The target was a PAS domain-containing protein from Skermanella.

Target sequence: MPRRLDIDPAEFPVPLPNLLLLNILDGKPWFTYRVAGAKLSWLYRRPLTGQPLGEGMPEPERTELIAGAMSVASSGMPGYRRGDLGWCGRDYLDFEELLLPLAGADGGTAMILGIMMISDPQGKDC

Starting minibinder sequence: MKLKLYEKDGYVLLGLKENGKSTIILAVPVDGKKLSPEEAQRAYIDEVKENGVVANLLKYDENTSPEEIHKAQLKEKNK

Predicted starting complex, target first:
Amino acid sequence: MPRRLDIDPAEFPVPLPNLLLLNILDGKPWFTYRVAGAKLSWLYRRPLTGQPLGEGMPEPERTELIAGAMSVASSGMPGYRRGDLGWCGRDYLDFEELLLPLAGADGGTAMILGIMMISDPQGKDC
Amino acid sequence: MKLKLYEKDGYVLLGLKENGKSTIILAVPVDGKKLSPEEAQRAYIDEVKENGVVANLLKYDENTSPEEIHKAQLKEKNK
């Protein structure tokens, strides 16, 4: 059972279920999950760590996801997108996804941090 | 590897710990508010969407002041 942050959030790091971290590779599959929060694993119905970005997704969603990550990695600028989750059978849910480039020692993009929020038809985060 | 949420000096910090190294990625001022993990993650999205802040350079650690990190984030935006 996770603790509530209102007890002492500075002393008790809590799980971050909506966050992800991507490795950037020099060739296919281009990106793999280094960290994936529990909400993402729940959404994809499988563990994601170590898996290629987009594995098992239908087209065009897979191509769009990878292209977005490539744009962030190459430009060094944040990427934002939103849509619905119809591709995984949850068309009543919406998502927002933010991808942030994390610079390495040489100043180029070394990893991508992602934040994915899922909301219901009333716009409430869930 | 672990992502962790901290409160320090009026900021909420997102940290990454890997291979014995701690790096602070983002610092968001919170003006004394307590945030749930979901609220903190939403705040990061809103901060970047609103202000275009580039996520942190992987060079700050847990000993760097949150204000210094936040100022660096804003400076990167203006490059």
């Amino acid at each position: 059972m996770p603790r509530r942050l209102d007890i002492d959030p500075a002393e008790f790091p809590v799980p971050l279920p909506n966050l992800l971290l991507l490795n950037i590779l020099d060739g296919k599959p281009w990106f793999t999950y280094r960290v994936a929060g529990a909400k993402l694993s729940w959404l994809y119905r499988r563990p994601l760590t170590g898996q290629p970005l987009g594995e098992g997704m239908p087209e065009p969603e897979r191509t769009e996801l990878i292209a977005g990550a490539m744009s962030v990695a190459s430009s060094g600028m944040p990427g934002y997108r939103r849509g619905d989750l119809g591709w995984c059978g949850r068309d009543y849910l919406d998502f927002e996804e933010l991808l942030l480039p994390l610079a390495g020692a040489d100043g180029g993009t070394a990893m991508i941090l992602g934040i994915m929020m899922i909301s219901d038809p009333q716009g409430k985060d869930c | 590897m672990k992502l962790k949420l901290y409160e320090k000096d009026g900021y909420v910090l997102l940290g990454l710990k890997e291979n014995g190294k701690s790096t602070i990625i983002l610092a968001v001022p919170v003006d004394g508010k307590k945030l749930s993990p979901e609220e903190a993650q939403r705040a990061y999205i809103d901060e970047v969407k609103e202000n275009g802040v580039v996520a942190n350079l992987l060079k700050y650690d847990e000993n760097t002041s949150p204000e210094e990190i936040h100022k660096a984030q804003l400076k990167e935006k203006n490059k």

All structures and outcomes below were computed from models of the binding interface, and none was measured.

The L16V+R42I+A55L variant was predicted to bind worse than the starting minibinder, which remained the parent sequence, the best design so far. Binder R42 had formed salt bridges with target E96 and D125, and binder A55 had rested against target L100. Isoleucine cannot pair with those acids, a plausible cost, but the variant could not be placed reliably on the target.

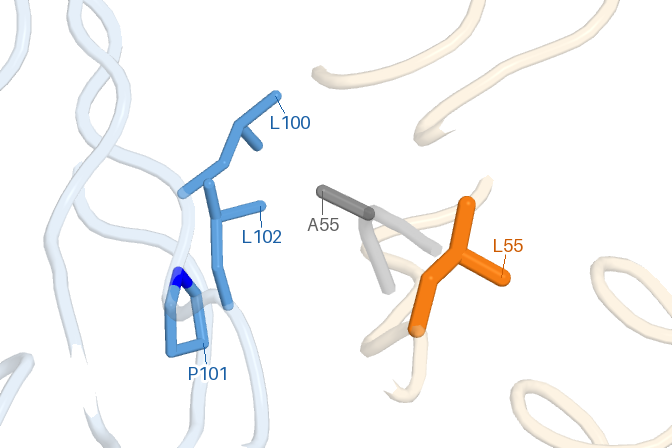
A55L laid onto the parent pose near target L100, P101 and L102, with the old side chain gray, the new one orange and target residues blue. The close-ups each come from a single predicted structure, whose polar contacts are dashed; some don't hold up in repeat predictions, and the text doesn't count them.

With Y6W+S36K+V53F in place, predicted binding stayed level, and the changes were not kept. Binder positions 6 and 36 had no consistent target contact before or after, while position 53 only grazed target P78 as either valine or phenylalanine. The pose shifted and binder L3 reached target L113, without net benefit.

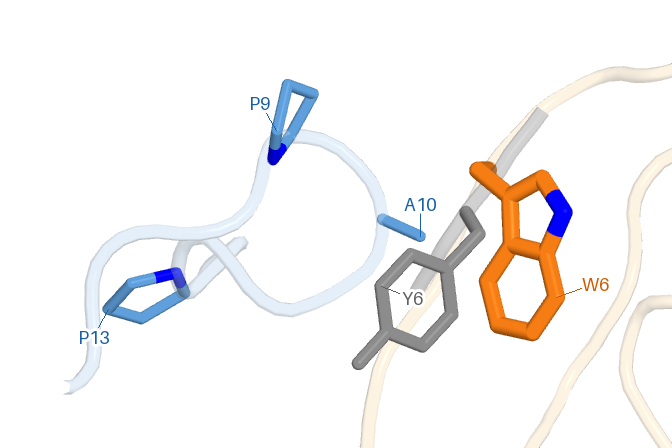
Y6W with target P9, A10 and P13.

The design bearing E7Q+P37E+L58F performed like the parent sequence in the prediction and was set aside. In a shifted pose, binder Q7 met target F12 and binder E37 met target V14, while binder F58 found no steady partner. These gains may have been offset as binder Q41 lost its packing against target L16 and L19, and binder I45 left target L98.

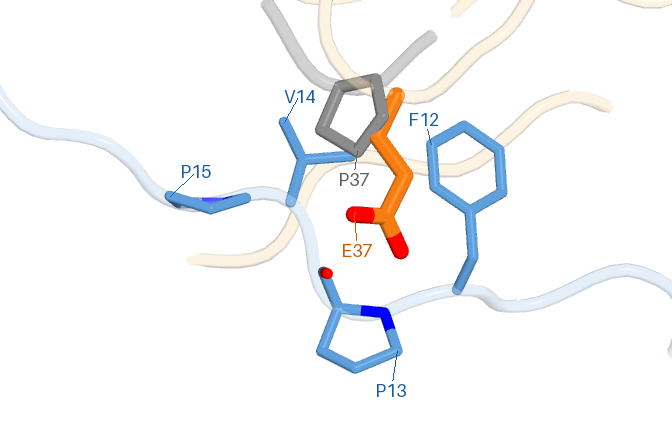
P37E near target F12, P13, V14 and P15, with the old binder laid onto the new pose.

Carrying P37F+Q41T+R42M, the modelled complex appeared less stable than that of the parent sequence, which was retained. Binder Q41 had lain against target L16 and L19 and hydrogen-bonded to the side chain and backbone of target N18. Threonine shortened that reach, and methionine removed the charge at binder position 42. Either could have mattered, but no dependable pose emerged to show the new contacts.

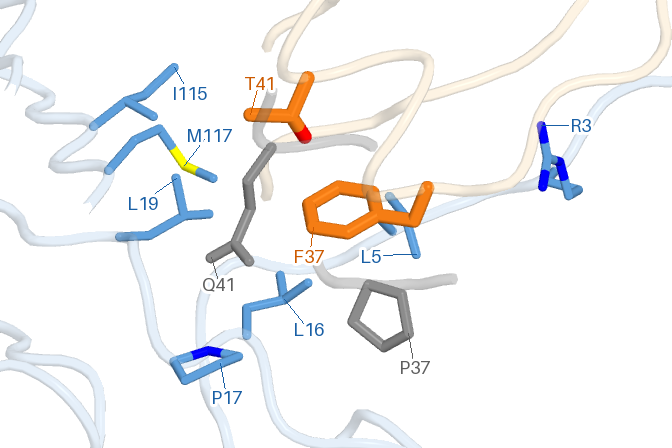
Q41T and P37F with target residues including L16, P17, L19, I115 and M117.

The complex formed by the target and the binder bearing E38N was predicted to be tighter, and this design became the parent sequence. The glutamate had brushed target P17, N18 and M117, and the asparagine still only skimmed the latter two. Elsewhere, binder L3 gained contact with target L113, binder L26 with target L100, and binder A55 formed a backbone hydrogen bond with target A103. Removing a negative charge may have let the binder settle better, although the local contacts did not explain the gain.

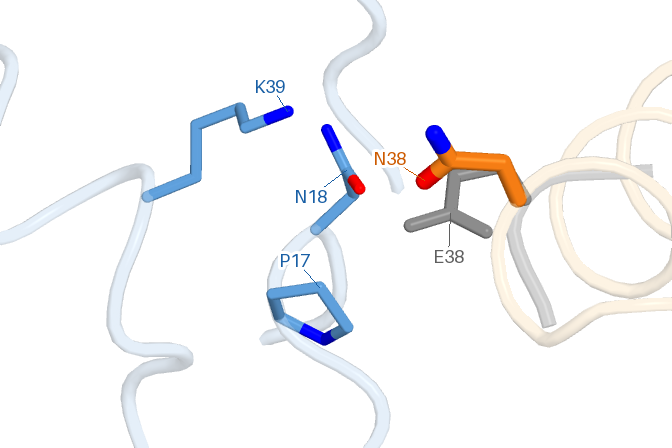
E38N with target P17, N18 and K39.

With L3I+G52Y+A55N included, the binder was expected to underperform the parent sequence, and the design was dropped. Binder position 3, in the first strand, went from packing against target L19, V35 and L113 to glancing contact. Binder N55 lost the alanine's contact with target L100 and its backbone bond to target A103, while binder Y52 engaged nothing consistently. A new backbone bond from binder N56 to target G76 apparently did not compensate.

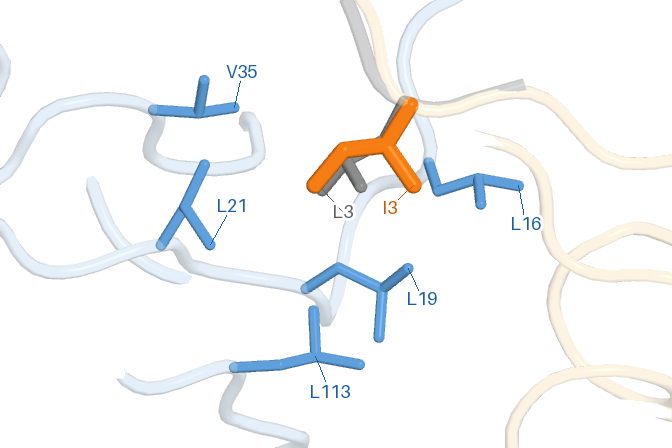
L3I with target L16, L19, L21, V35 and L113.

The L5M+Q41L+R42I variant was predicted to bind worse and was not retained. In the binder's first helix, L41 lay against target N18, L19 and I115, and binder I42 still touched target M117, but the hydrogen bonds and salt bridges of the original residues were gone. Binder M5 kept target L16 and lost V14, and the pose moved. Nonpolar contact seemed a poor substitute for these polar interactions.

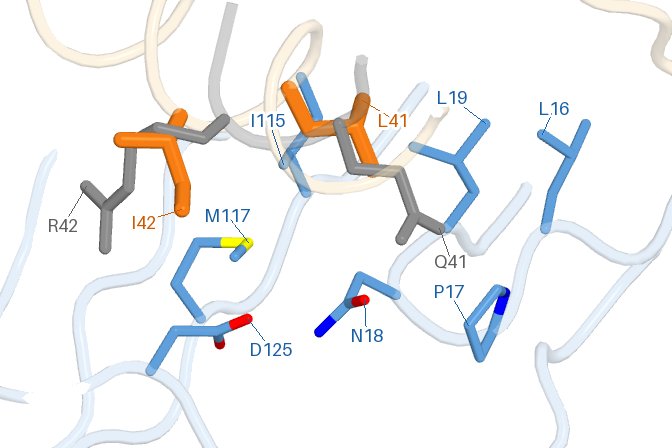
Q41L and R42I with target residues including N18, L19, I115, M117 and D125.

With P37W+Q41V in place, computed binding fell, leaving the parent sequence unchanged. Binder W37 exchanged the proline's contact with target V14 for L16 and P17 and hydrogen-bonded to target N18, while binder V41 lost the glutamine's bonds to that residue. The binder also shifted, breaking the backbone bond between its A55 and target A103, so distant losses may have outweighed local gains.

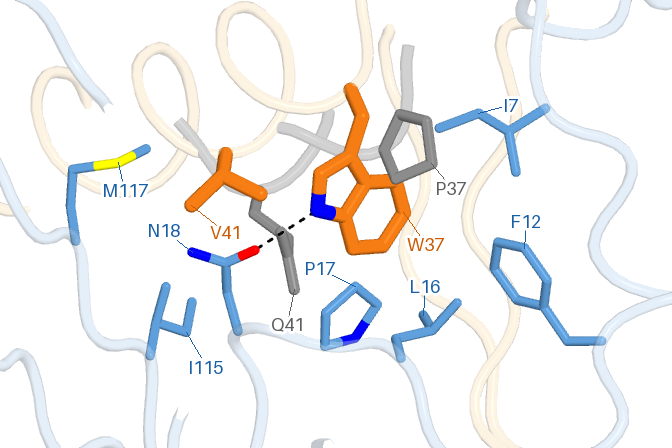
Q41V and P37W with target residues including L16, P17, N18 and M117.

The design bearing L3F+A55E underperformed the parent sequence in the prediction and was discarded. Binder F3 kept the leucine's partners and added target L16 and L21. However, binder E55 had no lasting contact in the altered pose, and nearby binder L57 lost its backbone bond to target A103. A charged side chain may have been ill suited to the nonpolar surface around target L100.

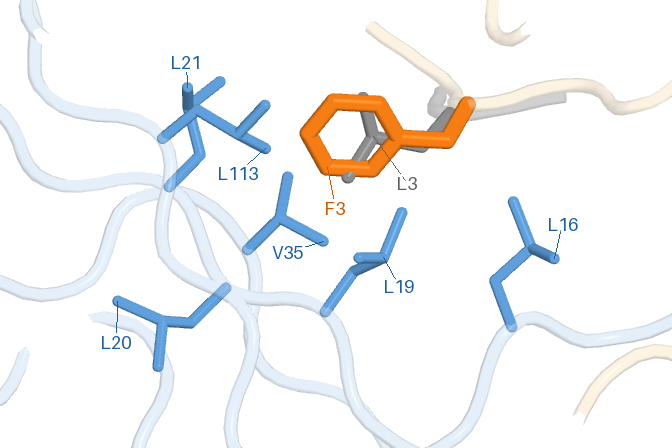
L3F with target L16, L19, L20, L21, V35 and L113.

Carrying V53I+L57Y+L58I, the modelled complex appeared as stable as that of the parent sequence, which stayed in place. In the binder loop, Y57 preserved the backbone bond to target A103 and added target A110, I58 added target G104, and I53 remained peripheral. The loop thus tolerated other hydrophobic residues, although binder A55 lost its own bond to target A103.

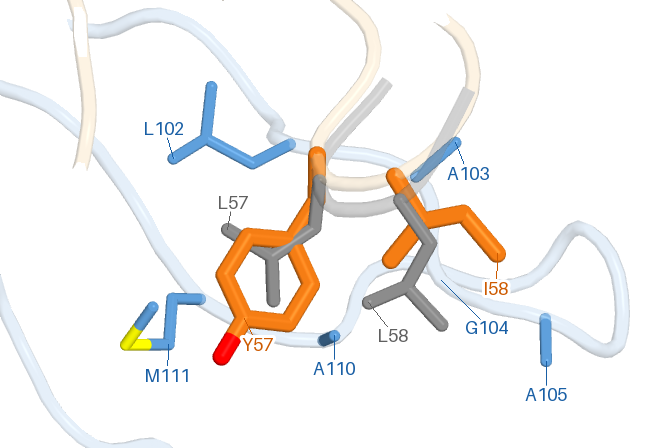
L57Y and L58I with target L102, A103, G104, A105, A110 and M111.

The complex formed with the binder bearing E18D+I45K was predicted to be far looser, and the design was rejected. Binder E18 had formed a salt bridge with target R34, and binder I45 had sat against target I115 and M117. No reliable pose was obtained for the variant. Placing a charge on that hydrophobic patch was probably costly, though the shorter aspartate may also have weakened the salt bridge.

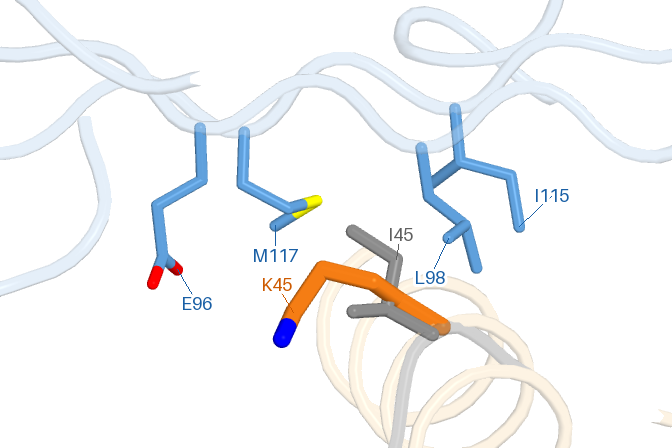
I45K with target E96, L98, I115 and M117.

With L14M+I25F+Q41W included, the binder was expected to fall short of the parent sequence, and none of the changes was kept. Binder W41 spread across target V14, P15, L19, I115 and M117 but made no hydrogen bond to target N18. Binder F25 added target L113, whereas binder M14 lost target L19. The extra bulk may have displaced the binder, whose A55 again lost its bond to target A103.

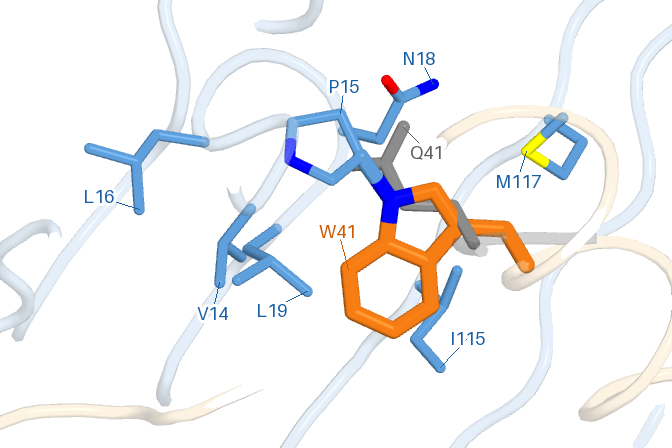
Q41W with target residues including V14, P15, N18, L19, I115 and M117.

The K4R+Y44V+I45L variant was predicted to bind better and became the parent sequence. Binder V44 settled against target I115, which the tyrosine had only brushed, and binder L45 added target L98 while keeping I115 and M117. Binder R4 lost the lysine's contact with target P13. A closer aliphatic fit between the binder helix and the target strands was a plausible cause, although no change was tested alone.

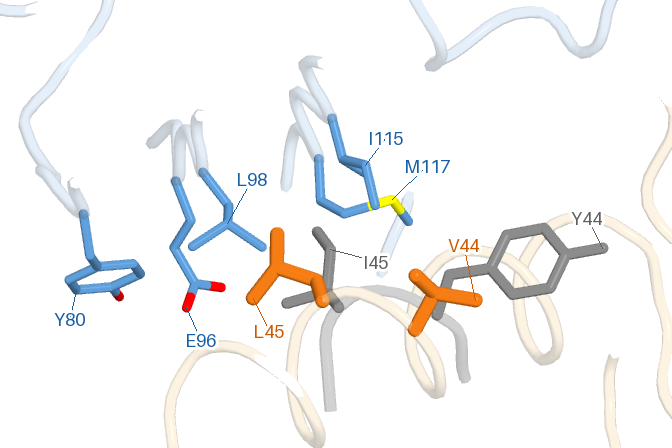
I45L and Y44V with target Y80, E96, L98, I115 and M117.

With P37S+Q41S in place, predicted binding rose, and both changes were carried forward. Binder S37 touched target P17, where the proline had lacked a steady partner in this background, and binder N38 gained target M117. Binder S41 stayed against target N18 without the glutamine's hydrogen bonds, so those bonds were not essential. Small polar residues may have fitted this end of the helix better, but the contacts explained little, since binder K49 also lost its salt bridge to target E96.

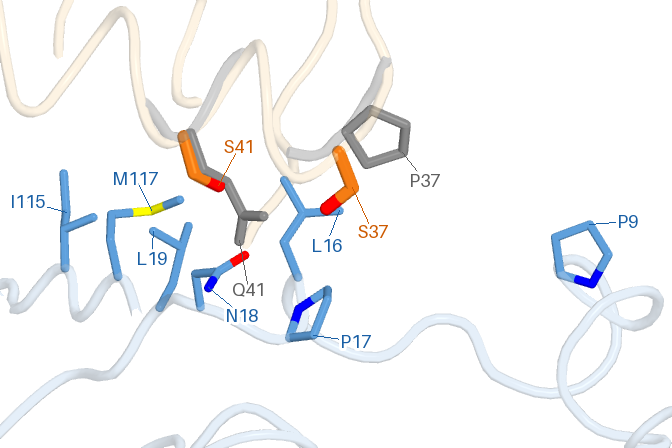
Q41S and P37S with target residues including L16, P17, N18 and L19.

The design bearing K17V+K34E+V53P was computed to perform like the parent sequence and was not adopted. Binder E34 gained contact with target F12, binder V17 stayed out of the interface, and binder P53 gave up the valine's contact with target L100. The pose shifted, bringing binder L3 onto target L19 and L113 but taking binder A55 off target L100, in an apparently even exchange.

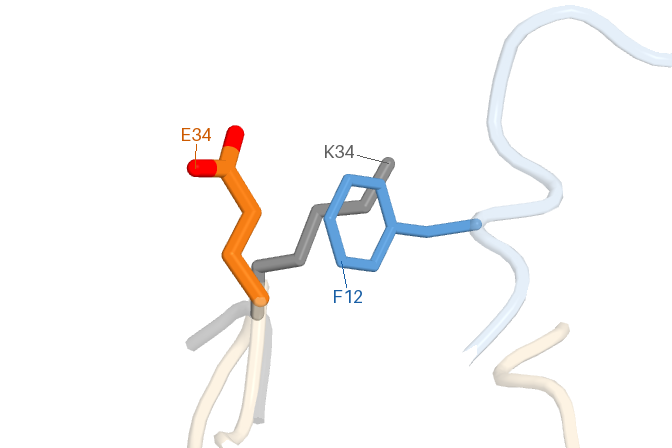
K34E near target F12, with the old binder laid onto the new pose.

Carrying L26K+K49L+L57M, the modelled complex appeared less stable, and the parent sequence was retained. Binder L49 still lay against target Y80 but could not hydrogen-bond to it as the lysine had. Binder M57 kept target L102 and M111 but lost the backbone bond to target A103, and binder K26 lost a faint contact with target L100. The missing hydrogen bonds may have contributed.

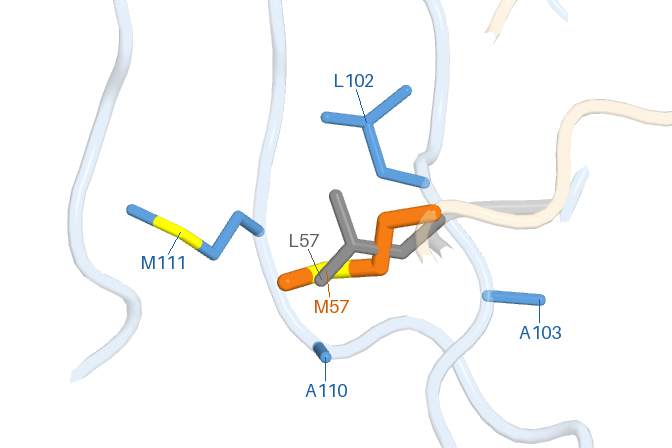
L57M with target L102, A103, A110 and M111.

With L3I+K34E+A55N included, the binder was expected to outbind the parent sequence, and the changes were kept. In a shifted pose, binder I3 contacted target L16, L19, L20 and V35, where the leucine had met L21 and V35. Binder position 55 moved from target L100 and A103 to G76 and M77, while binder E34 had no steady contact. L3I+A55N had fared worse earlier alongside G52Y, so their effect probably depended on the accompanying change or the remodelled helix.

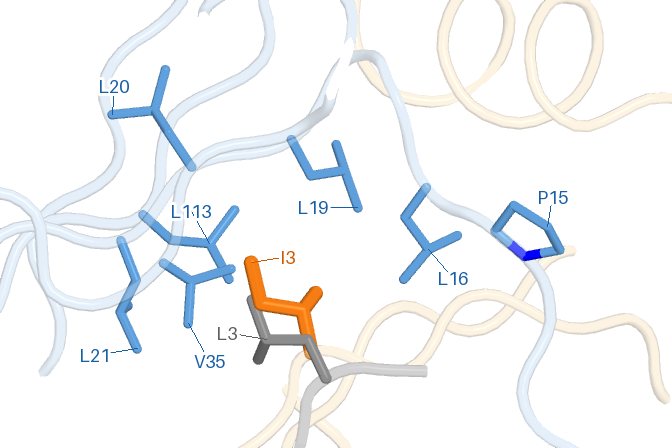
L3I with target P15, L16, L19, L20, L21, V35 and L113.

This design was the best overall. It carried L3I+K4R+K34E+P37S+E38N+Q41S+Y44V+I45L+A55N, had a confidently modelled interface and was predicted to bind far better than the starting minibinder.

Final sequence: MKIRLYEKDGYVLLGLKENGKSTIILAVPVDGKELSSNEASRAVLDEVKENGVVNNLLKYDENTSPEEIHKAQLKEKNK

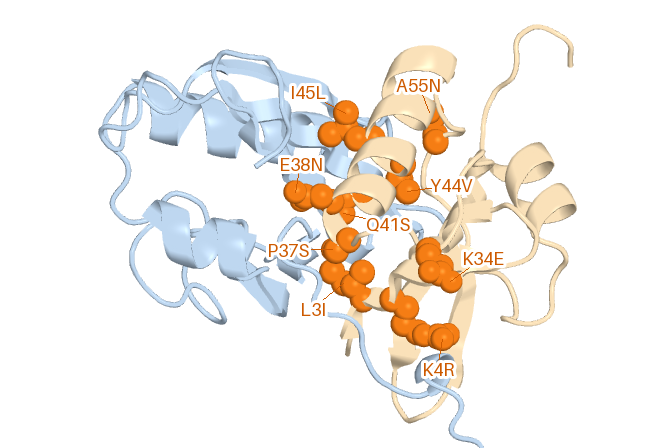
The final complex, with the target pale blue, the binder pale orange and side chains that differ from the start as orange spheres.

Overall, the predictions favored medium-sized aliphatic side chains against the target's hydrophobic strands. Binder V44, L45 and V48 covered target L98, L100 and I115, while binder I3, L5, L14 and I25 covered target L16, L19, V35, L102 and L113. Beside this core, they favored positive charge, with binder R42 pairing with target E96 and D125, and binder K49 with target E96. Small, neutral polar residues suited binder positions 37, 38 and 41, although only E38N was tested alone. The binder loop attached through backbone hydrogen bonds, from N56 to target G76 and from L57 to target P101 and A103.

The predictions disfavored designs with nonpolar replacements for binder R42 or K49, lysine at position 45, leucine or glutamate at position 55, or threonine, valine, leucine or tryptophan at position 41, all seen only in combination with other changes. Larger aromatic residues often added contacts, but no design that introduced one improved predicted binding.